A tyrosine on a strand of Flowering-promoting factor 1-like protein 3, from Triticeae, is the landmark of this site: two loops of the starting nanobody meet on it. Nearby lies a target loop that offers both hydrophobic side chains and backbone groups for hydrogen bonding.

Target sequence: MSGSGSGSGVWVFKNGVMQLQPEQPAAGRKALLYVPTGERMTTLELLERRLGAHGWERYYENRDIVQLHRRDGGIDLISLPRDFTKFRSTHMYDVVLKNRDSFKVVDVPT

Starting nanobody: QLQLVESGGGLVQAGGSMRLSCAASGFTSNALYGWHRQAPGKQRELVAKIGDFNPHYDDSVKGRFTISRDNTKNTVYLQMNSLKVEDTAVYYCAAASAEVTQSEYYWGQGTQVTVSS

The predicted pose of the binder on its target:
């Protein structure tokens, strides 16, 4: 049986070998790319900075979430978890829907 | 139950004024509200929005329209002054839920505004 892992780990390429690492919730299987640079959005700070380049700014925040809006756009809100280990594919697809052509969702290599 | 109900539309002469109301029930105090309009054959467009910030207006209505809200009555208003024939449209109140991990959007039924020359 090739997969003894019932765990949530993901395979990563490290030091020339594939290694199993513990998977973080939601972000471990899918990733959000910023299309202009090819960067993966790995932290709230980075994602917020790239969204900021497209007019998104903070509207509401508490200890659990940050919500962004565009001042000169519609009533759209983007809700992001402060704990980025909780950043899941549903958040990623929401970002893509509201920023077509600037972001895309990709599979993370296992 | 989350609900938006518009009122106050009707017929008005160019240069006149009209106030639209949107009764909002079930939303948090920091919900983001917008008035949108749709003229025949055109796409729905934002007219004004308000939340926990200074209001934002489409350029076509700046200086003529004022969005406001009364949180004690859970009501959002659109005061429309110096109305023009091109303001003729169905006006919709819309809201985006705040304090949630995934925003939900709600729309009212719309109220007709007709500006005659």
């Amino acid at each position: 049986m090739s997969g003894s892992g019932s765990g949530s780990g993901v395979w990563v390429f490290k030091n020339g070998v594939m290694q199993l690492q513990p998977e973080q919730p939601a972000a471990g299987r899918k990733a959000l790319l910023y299309v202009p640079t090819g960067e993966r959005m790995t932290t709230l700070e980075l994602l917020e900075r790239r969204l900021g380049a497209h007019g998104w700014e903070r509207y509401y925040e508490n200890r659990d979430i940050v919500q962004l809006h565009r001042r000169d756009g519609g009533i759209d809100l983007i809700s992001l978890p402060r704990d980025f280990t909780k950043f899941r594919s549903t958040h990623m697809y929401d970002v893509v829907l509201k920023n077509r052509d600037s972001f895309k969702v990709v599979d993370v290599p296992t | 139950q989350l609900q938006l109900v518009e009122s106050g539309g009707g017929l008005v002469q160019a240069g006149g004024s009209m106030r639209l109301s949107c009764a909002a029930s079930g939303f948090t105090s920091n919900a983001l509200y917008g008035w949108h309009r749709q003229a025949p054959g055109k796409q729905r467009e934002l007219v004004a929005k308000i939340g926990d910030f200074n209001p934002h207006y489409d350029d076509s209505v700046k200086g003529r329209f004022t969005i406001s809200r009364d949180n004690t009555k859970n009501t959002v208003y659109l005061q429309m002054n110096s109305l023009k024939v091109e303001d003729t449209a169905v006006y919709y109140c819309a809201a985006a839920s705040a304090e949630v991990t995934q925003s939900e959007y709600y729309w009212g039924q719309g109220t007709q505004v007709t500006v005659s020359s």

All structures and effects on binding described here are computed, not measured. Residues are numbered sequentially along each chain, not by an antibody scheme.

In the starting model, binder Asn30, Asp52 and Phe53 surround that tyrosine, target Tyr59. Binder Leu32 and Ala96 cover target Ile75 and Leu77, while binder Lys49 hydrogen-bonds to the backbone of the same loop. Each mutant is built on and compared with the reference, the best design so far, which at first is the starting nanobody.

## Ala31Met and Ser97Ile

Ala31Met in CDR1 with Ser97Ile in CDR3 is predicted to impair binding. Both original residues are small and only graze the target, Ala31 at its Tyr59 and Ser97 at its Gln67 and Leu77. The mutant cannot be placed reliably, so crowding by the larger side chains is only a guess.

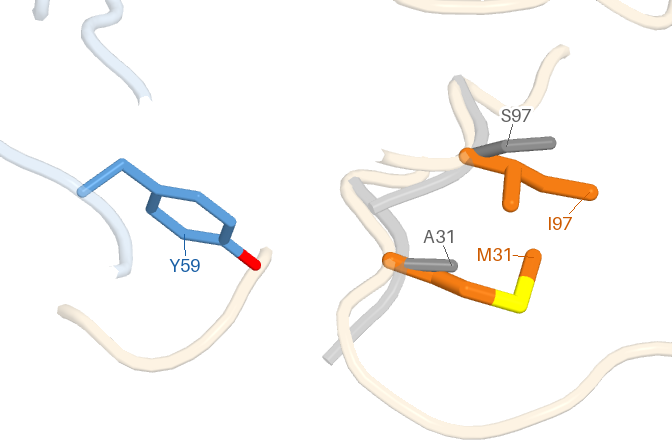
Ala31Met and Ser97Ile overlaid on the reference pose near target Tyr59, with old side chains in gray, new ones in orange and target residues in blue. Throughout, dashed lines are the polar contacts of just the one model drawn; the text counts only contacts that most of the models share.

## Tyr33Arg

The CDR1 mutant Tyr33Arg scores far below the reference and yields no dependable complex. Tyr33 makes only marginal contact with target Ile75, too little to explain the drop. Its ring may instead support the binder's own loops.

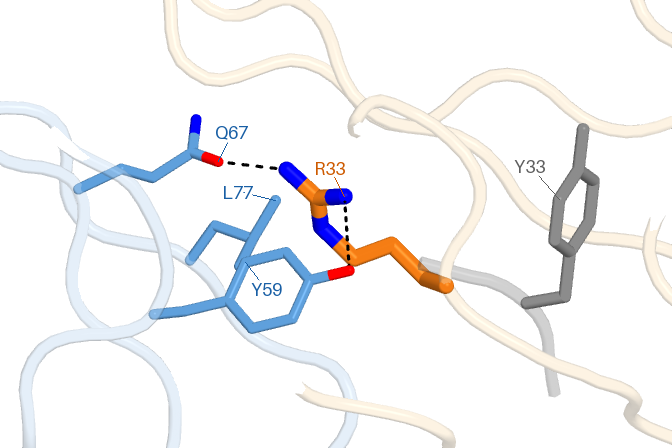
Tyr33Arg with target Tyr59, Gln67 and Leu77.

## Gly51Leu and Asn54Asp

With Gly51Leu and Asn54Asp in CDR2, the nanobody is expected to be a much weaker binder. Gly51 brushes target Tyr59, Asn54 has no consistent partner, and the mutant's placement is uncertain. The loop may need glycine's small size or flexibility, though the added charge could also matter.

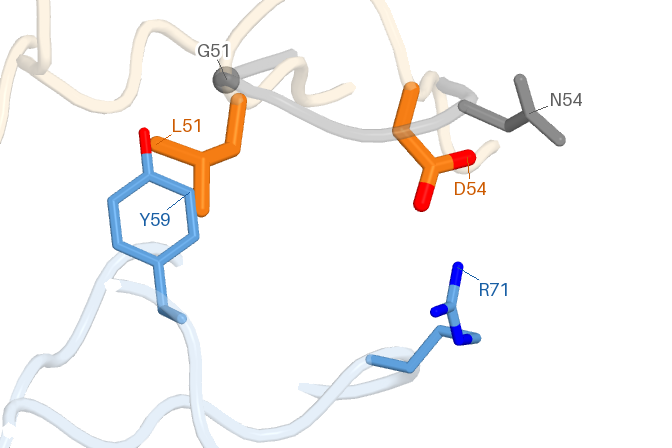
Gly51Leu and Asn54Asp overlaid on the reference pose, with target Tyr59 and Arg71.

## Leu32Val and Val100Thr

Leu32Val in CDR1 with Val100Thr in CDR3 is predicted to improve binding. The shorter Val32 keeps leucine's contacts with target Ile75 and Leu77 and also meets Tyr59, linking the site's hydrophobic features. Thr100 retains a backbone hydrogen bond to target Gln67 and adds one to Ser79, while binder Ser103 gains bonds to target Asp94 and Lys98. Either substitution could be responsible, and both are carried forward.

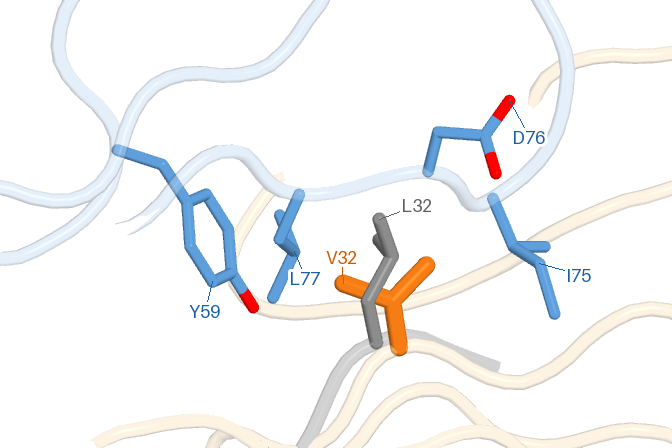
Leu32Val with target Tyr59, Ile75, Asp76 and Leu77.

## Asp52Ser and Gln102Ile

Combining Asp52Ser in CDR2 with Gln102Ile in CDR3 gives a mutant that scores above the reference. Like the aspartate, Ser52 rests against target Tyr59 and makes a backbone hydrogen bond to it. The visible change is at position 102: glutamine only skims the target, whereas isoleucine settles against its helical Thr90 and His91. This packing may outweigh the loss of the bond from binder Ser103 to target Asp94, although removing the charge at position 52 could also help. Both substitutions are kept.

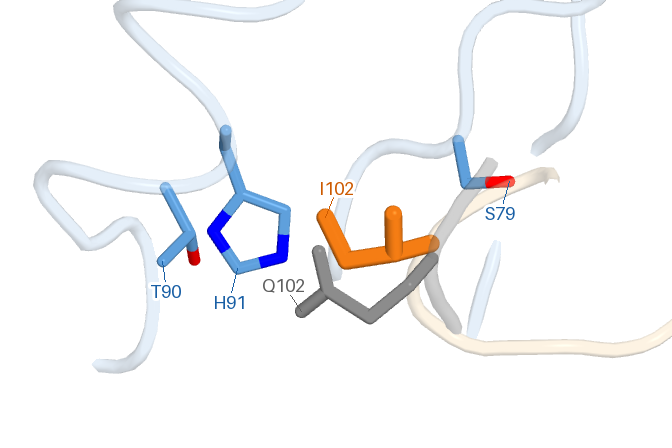
Gln102Ile with target Ser79, Thr90 and His91.

## Ser52Gly and Thr100Gly

Ser52Gly with Thr100Gly is predicted to impair binding severely. In the reference, these residues make backbone hydrogen bonds to target Tyr59 and Ser79, respectively. Glycine could in principle do the same, yet no credible binding mode emerges. Added flexibility in one or both loops is a plausible cause.

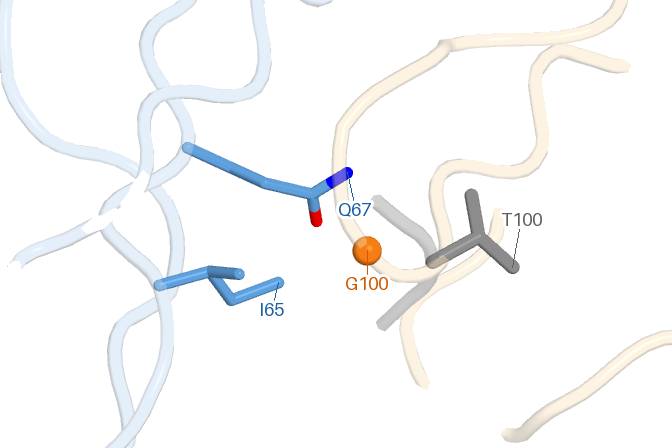
Thr100Gly overlaid on the reference pose, with target Ile65 and Gln67.

## Ser97Pro and Thr101Asn

The CDR3 pair Ser97Pro and Thr101Asn scores below the reference. Asn101 hydrogen-bonds to target His91, which threonine only approaches. However, Pro97 loses serine's faint contact with target Gln67, and binder Tyr105 loses its bond to target Lys98. Proline may constrain the loop unfavorably, but its effect is not isolated.

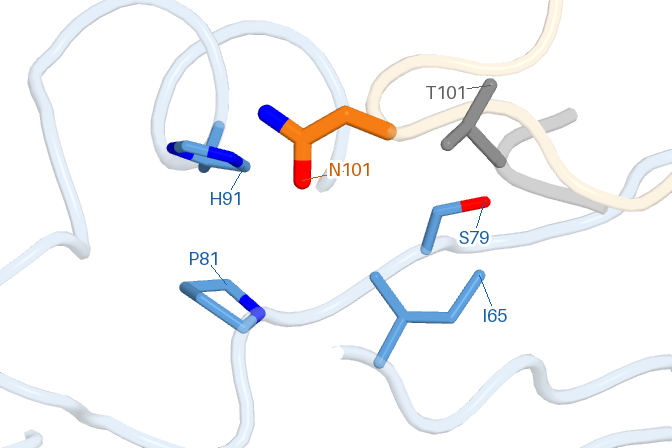
Thr101Asn with target Ile65, Ser79, Pro81 and His91.

## Ser97Val and Ala98Arg

Ser97Val and Ala98Arg, neighbors in CDR3, are expected to make a far weaker binder. The original residues lightly touch target Gln67 and Leu77, and Ala98 also grazes target Tyr59. The mutant has no trustworthy pose to inspect, but this stretch may have little room for larger side chains.

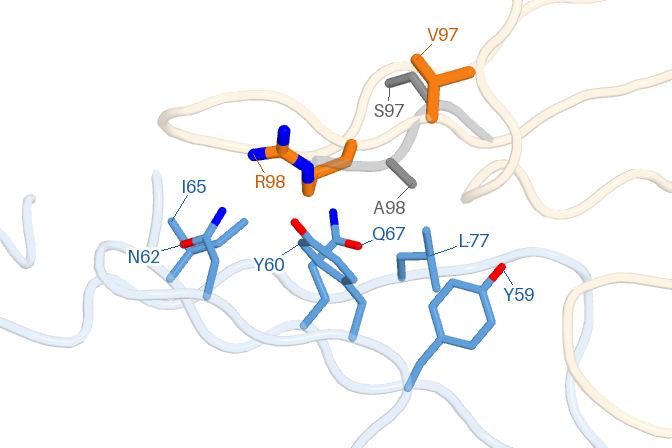
Ser97Val and Ala98Arg with target Tyr59, Tyr60, Gln67 and Leu77.

## Phe53Tyr and Thr100Glu

Phe53Tyr in CDR2 with Thr100Glu in CDR3 is predicted to impair binding. Phe53 lies against target Tyr59 and His69, but with a hydroxyl added the ring keeps only the Tyr59 contact. Glu100 loses the backbone bond to target Ser79 and hardly engages the surface. Both positions give something up, and a new contact between binder Ile102 and target Asp94 apparently does not compensate.

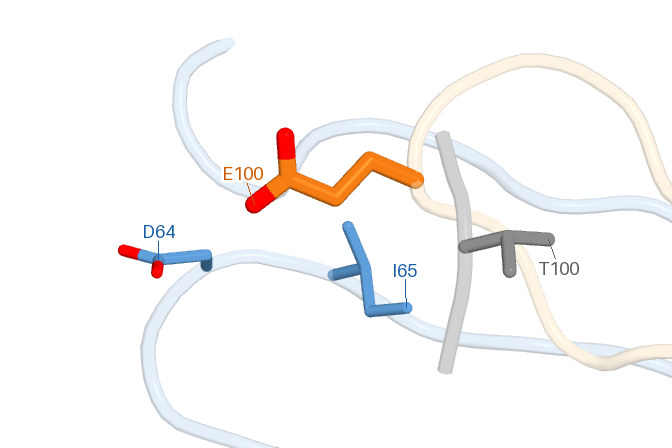
Thr100Glu near target Asp64 and Ile65, with the reference overlaid on the mutant's pose.

## Ala95Phe

Ala95Phe, at the base of CDR3, scores far below the reference. The ring makes no more of target Ile75 than alanine does. Binder Glu99 loses its hold on target Tyr60 and Gln67, binder Lys49 trades a hydrogen bond to target Arg71 for packing, and binder Ala31 gains a backbone bond to target Tyr59. These scattered changes suggest that the added bulk disturbs how the loops sit.

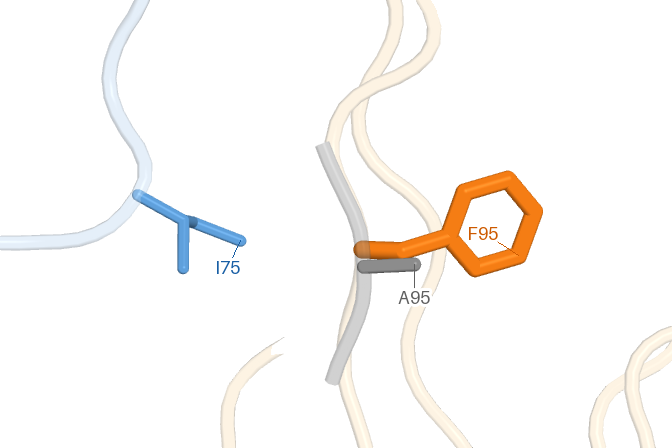
Ala95Phe with target Ile75.

## Ile102Tyr

The Ile102Tyr mutant is expected to be a stronger binder and becomes the reference. Tyrosine covers the same target residues as isoleucine, Thr90 and His91, and its broad ring may fit this helical surface better. Binder Thr100 gains a hydrogen bond to target Gln67 and binder Ser103 regains one to target Asp94, although binder Tyr105 slips off target Ile75. As the only substitution, Ile102Tyr takes the credit.

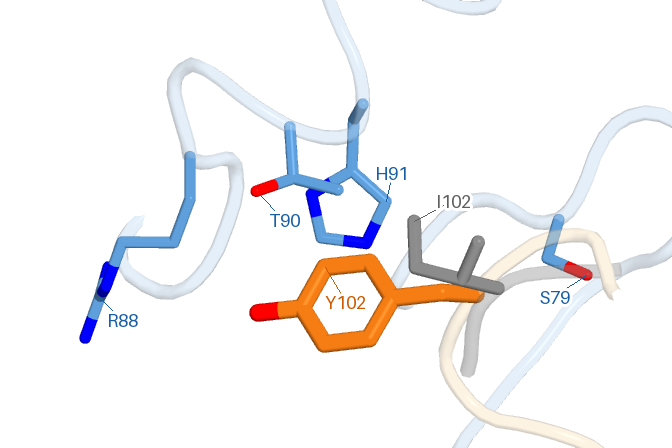
Ile102Tyr with target Ser79, Arg88, Thr90 and His91.

## Thr100Glu

On its own, Thr100Glu is predicted to impair binding sharply. Glutamate keeps the backbone bond to target Ser79 here but lacks threonine's bond to Gln67. Further along CDR3, Ser103 packs against target Leu77 but loses its bonds to target Asp94 and Lys98, and binder Tyr105 loses its bond to the Leu77 backbone. A long, charged side chain seems to seat this loop less well than a compact, branched one.

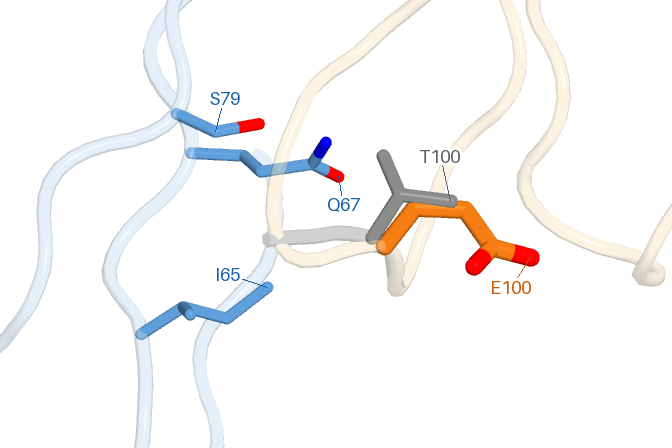
Thr100Glu with target Ile65, Gln67 and Ser79.

## Ser103Asp

Ser103Asp in CDR3 scores far below the reference. The serine hydrogen-bonds to target Asp94, Lys98 and the backbone of Leu77, whereas the mutant finds no reliable pose. Aspartate is larger, cannot donate a hydrogen bond as a hydroxyl does, and would bring negative charge close to target Asp94. Any of these could explain the result.

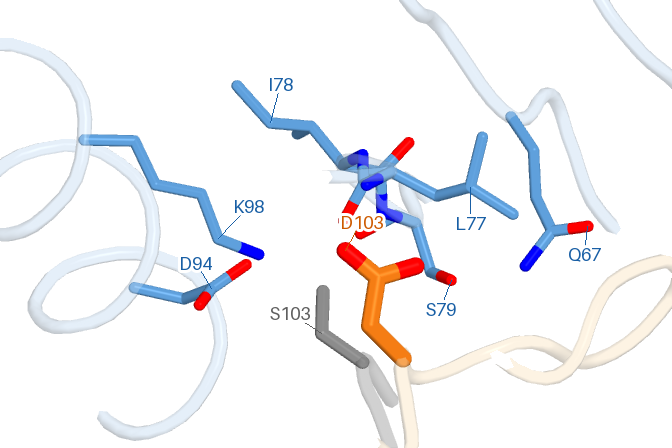
Ser103Asp overlaid on the reference pose, with target Leu77, Ser79, Asp94 and Lys98.

## Asn30Met and Ala95Thr

Asn30Met in CDR1 with Ala95Thr in CDR3 is expected to give a much weaker binder. Met30 leans on target Tyr60 but gives up the backbone bond to Tyr59, and Thr95 still only grazes target Ile75. The nanobody shifts, losing Ser52's packing against target Tyr59 and the bonds from its Glu99 and Thr100 to target Gln67. The result resembles that of Ala95Phe, though methionine may share the blame.

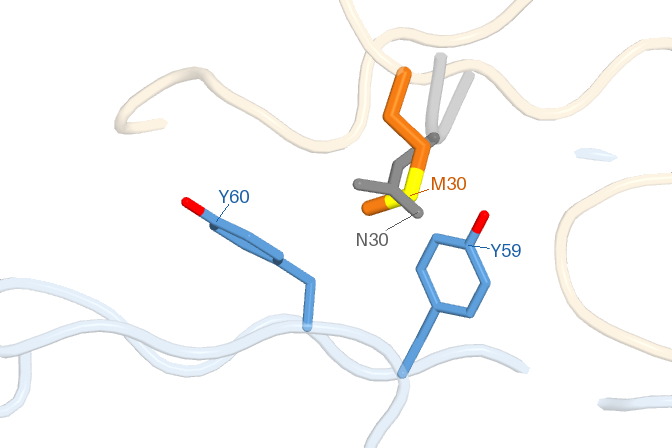
Asn30Met near target Tyr59 and Tyr60, with the reference overlaid on the mutant's pose.

## Thr101Gln and Tyr105His

Thr101Gln with Tyr105His, both in CDR3, scores about level with the reference, and neither is kept. Gln101 loses a backbone bond to target His91. His105 exchanges tyrosine's contacts with target Leu77 and Lys98 for packing against Ile75 and a hydrogen bond to Asp76. Other CDR3 hydrogen bonds also disappear, while binder Asn30 and Ser103 gain packing, which may offset the losses.

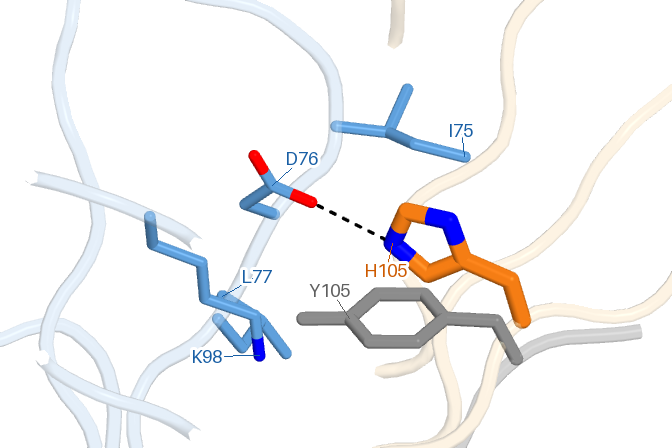
Tyr105His with target Ile75, Asp76, Leu77 and Lys98.

## Ala98Arg and Tyr105Lys

Together, Ala98Arg and Tyr105Lys are predicted to impair binding greatly. Locally both look productive: arginine lies across target Tyr59, Tyr60, Gln67 and Leu77, and lysine replaces tyrosine's hydrogen bonds with a salt bridge to target Asp76. Yet binder Glu99 loses target Tyr60 and Gln67, and the binder's framework His36 leaves target Ile75. The new contacts may displace more useful ones.

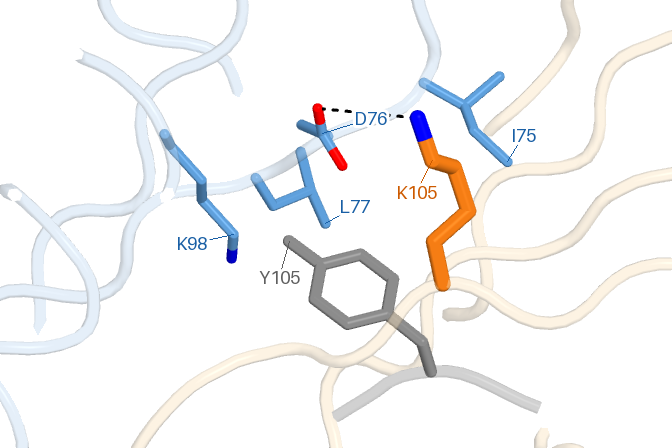
Tyr105Lys with target Ile75, Asp76, Leu77 and Lys98.

## Asn30Trp and Tyr105Leu

With Asn30Trp and Tyr105Leu, the mutant scores above the reference, and both substitutions are kept. Unlike the earlier methionine, Trp30 preserves the backbone bond to target Tyr59, and it packs against both Tyr59 and Tyr60. Leu105 drops tyrosine's polar contacts and rests on target Ile75, which binder Ala96 now leaves. Binder Ser103 swaps its bond to target Leu77 for packing there and a backbone bond to Ser79, while binder Thr100 loses its bond to target Gln67. Better hydrophobic coverage may outweigh the lost bonds, though each substitution's share is unknown.

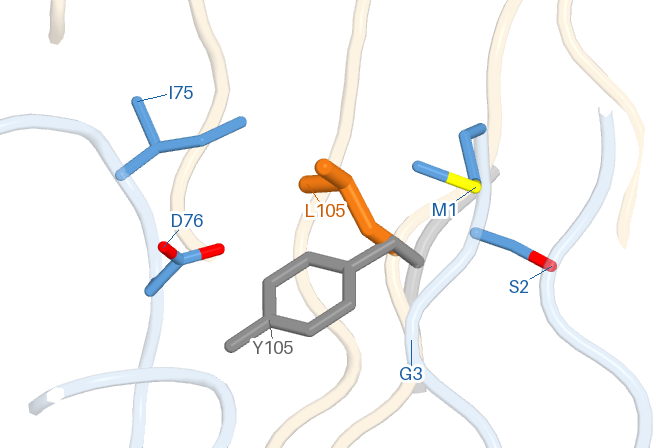
Tyr105Leu near target Ile75, Asp76 and Met1 to Gly3, with the reference overlaid on the mutant's pose.

## What the target wants

This last mutant is the best design, carrying Asn30Trp, Leu32Val, Asp52Ser, Val100Thr, Gln102Tyr and Tyr105Leu. It scores far above the starting nanobody, and its interface is predicted with confidence.

Final sequence: QLQLVESGGGLVQAGGSMRLSCAASGFTSWAVYGWHRQAPGKQRELVAKIGSFNPHYDDSVKGRFTISRDNTKNTVYLQMNSLKVEDTAVYYCAAASAETTYSELYWGQGTQVTVSS

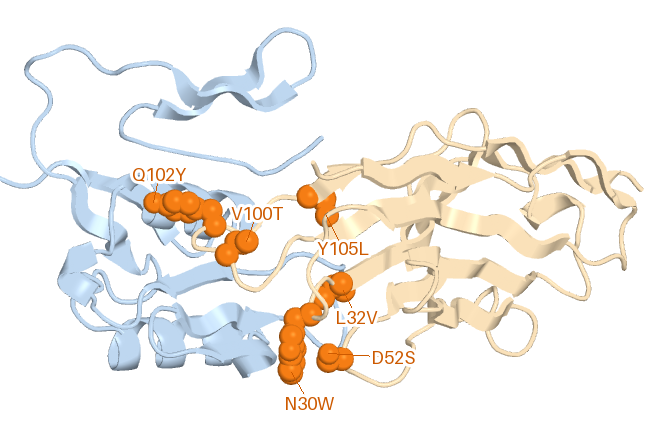
The final complex, with the target in pale blue, the binder in pale orange and side chains that differ from the start as orange spheres.

The predictions favor aromatic and hydrophobic cover on three target patches. Around target Tyr59, binder Trp30 extends to Tyr60 and binder Phe53 to His69, with a small serine at binder position 52. Over target Ile75 and Leu77, they favor the aliphatic Val32, Ala96 and Leu105, joined by His36. On target Thr90 and His91, tyrosine is preferred to isoleucine at position 102, the only gain traced to a single substitution.

Polar contacts complete the modelled interface. Binder Lys49, never varied here, holds the target backbone at Arg70, Arg71, Gly73 and Gly74. Binder Glu99 engages target Tyr60 and Gln67, and the compact Thr100 and Ser103 make backbone bonds to target Ser79.

On the binder, the predictions argue against acidic residues at 100 and 103, bulk at 95 and arginine at 33. Less certainly, because they come only in pairs, they disfavor larger residues at 31, 51, 97 and 98 and glycine at 52 and 100. Overall, they favor added packing that preserves the backbone hydrogen bonds to target Tyr59, Gln67 and Ser79.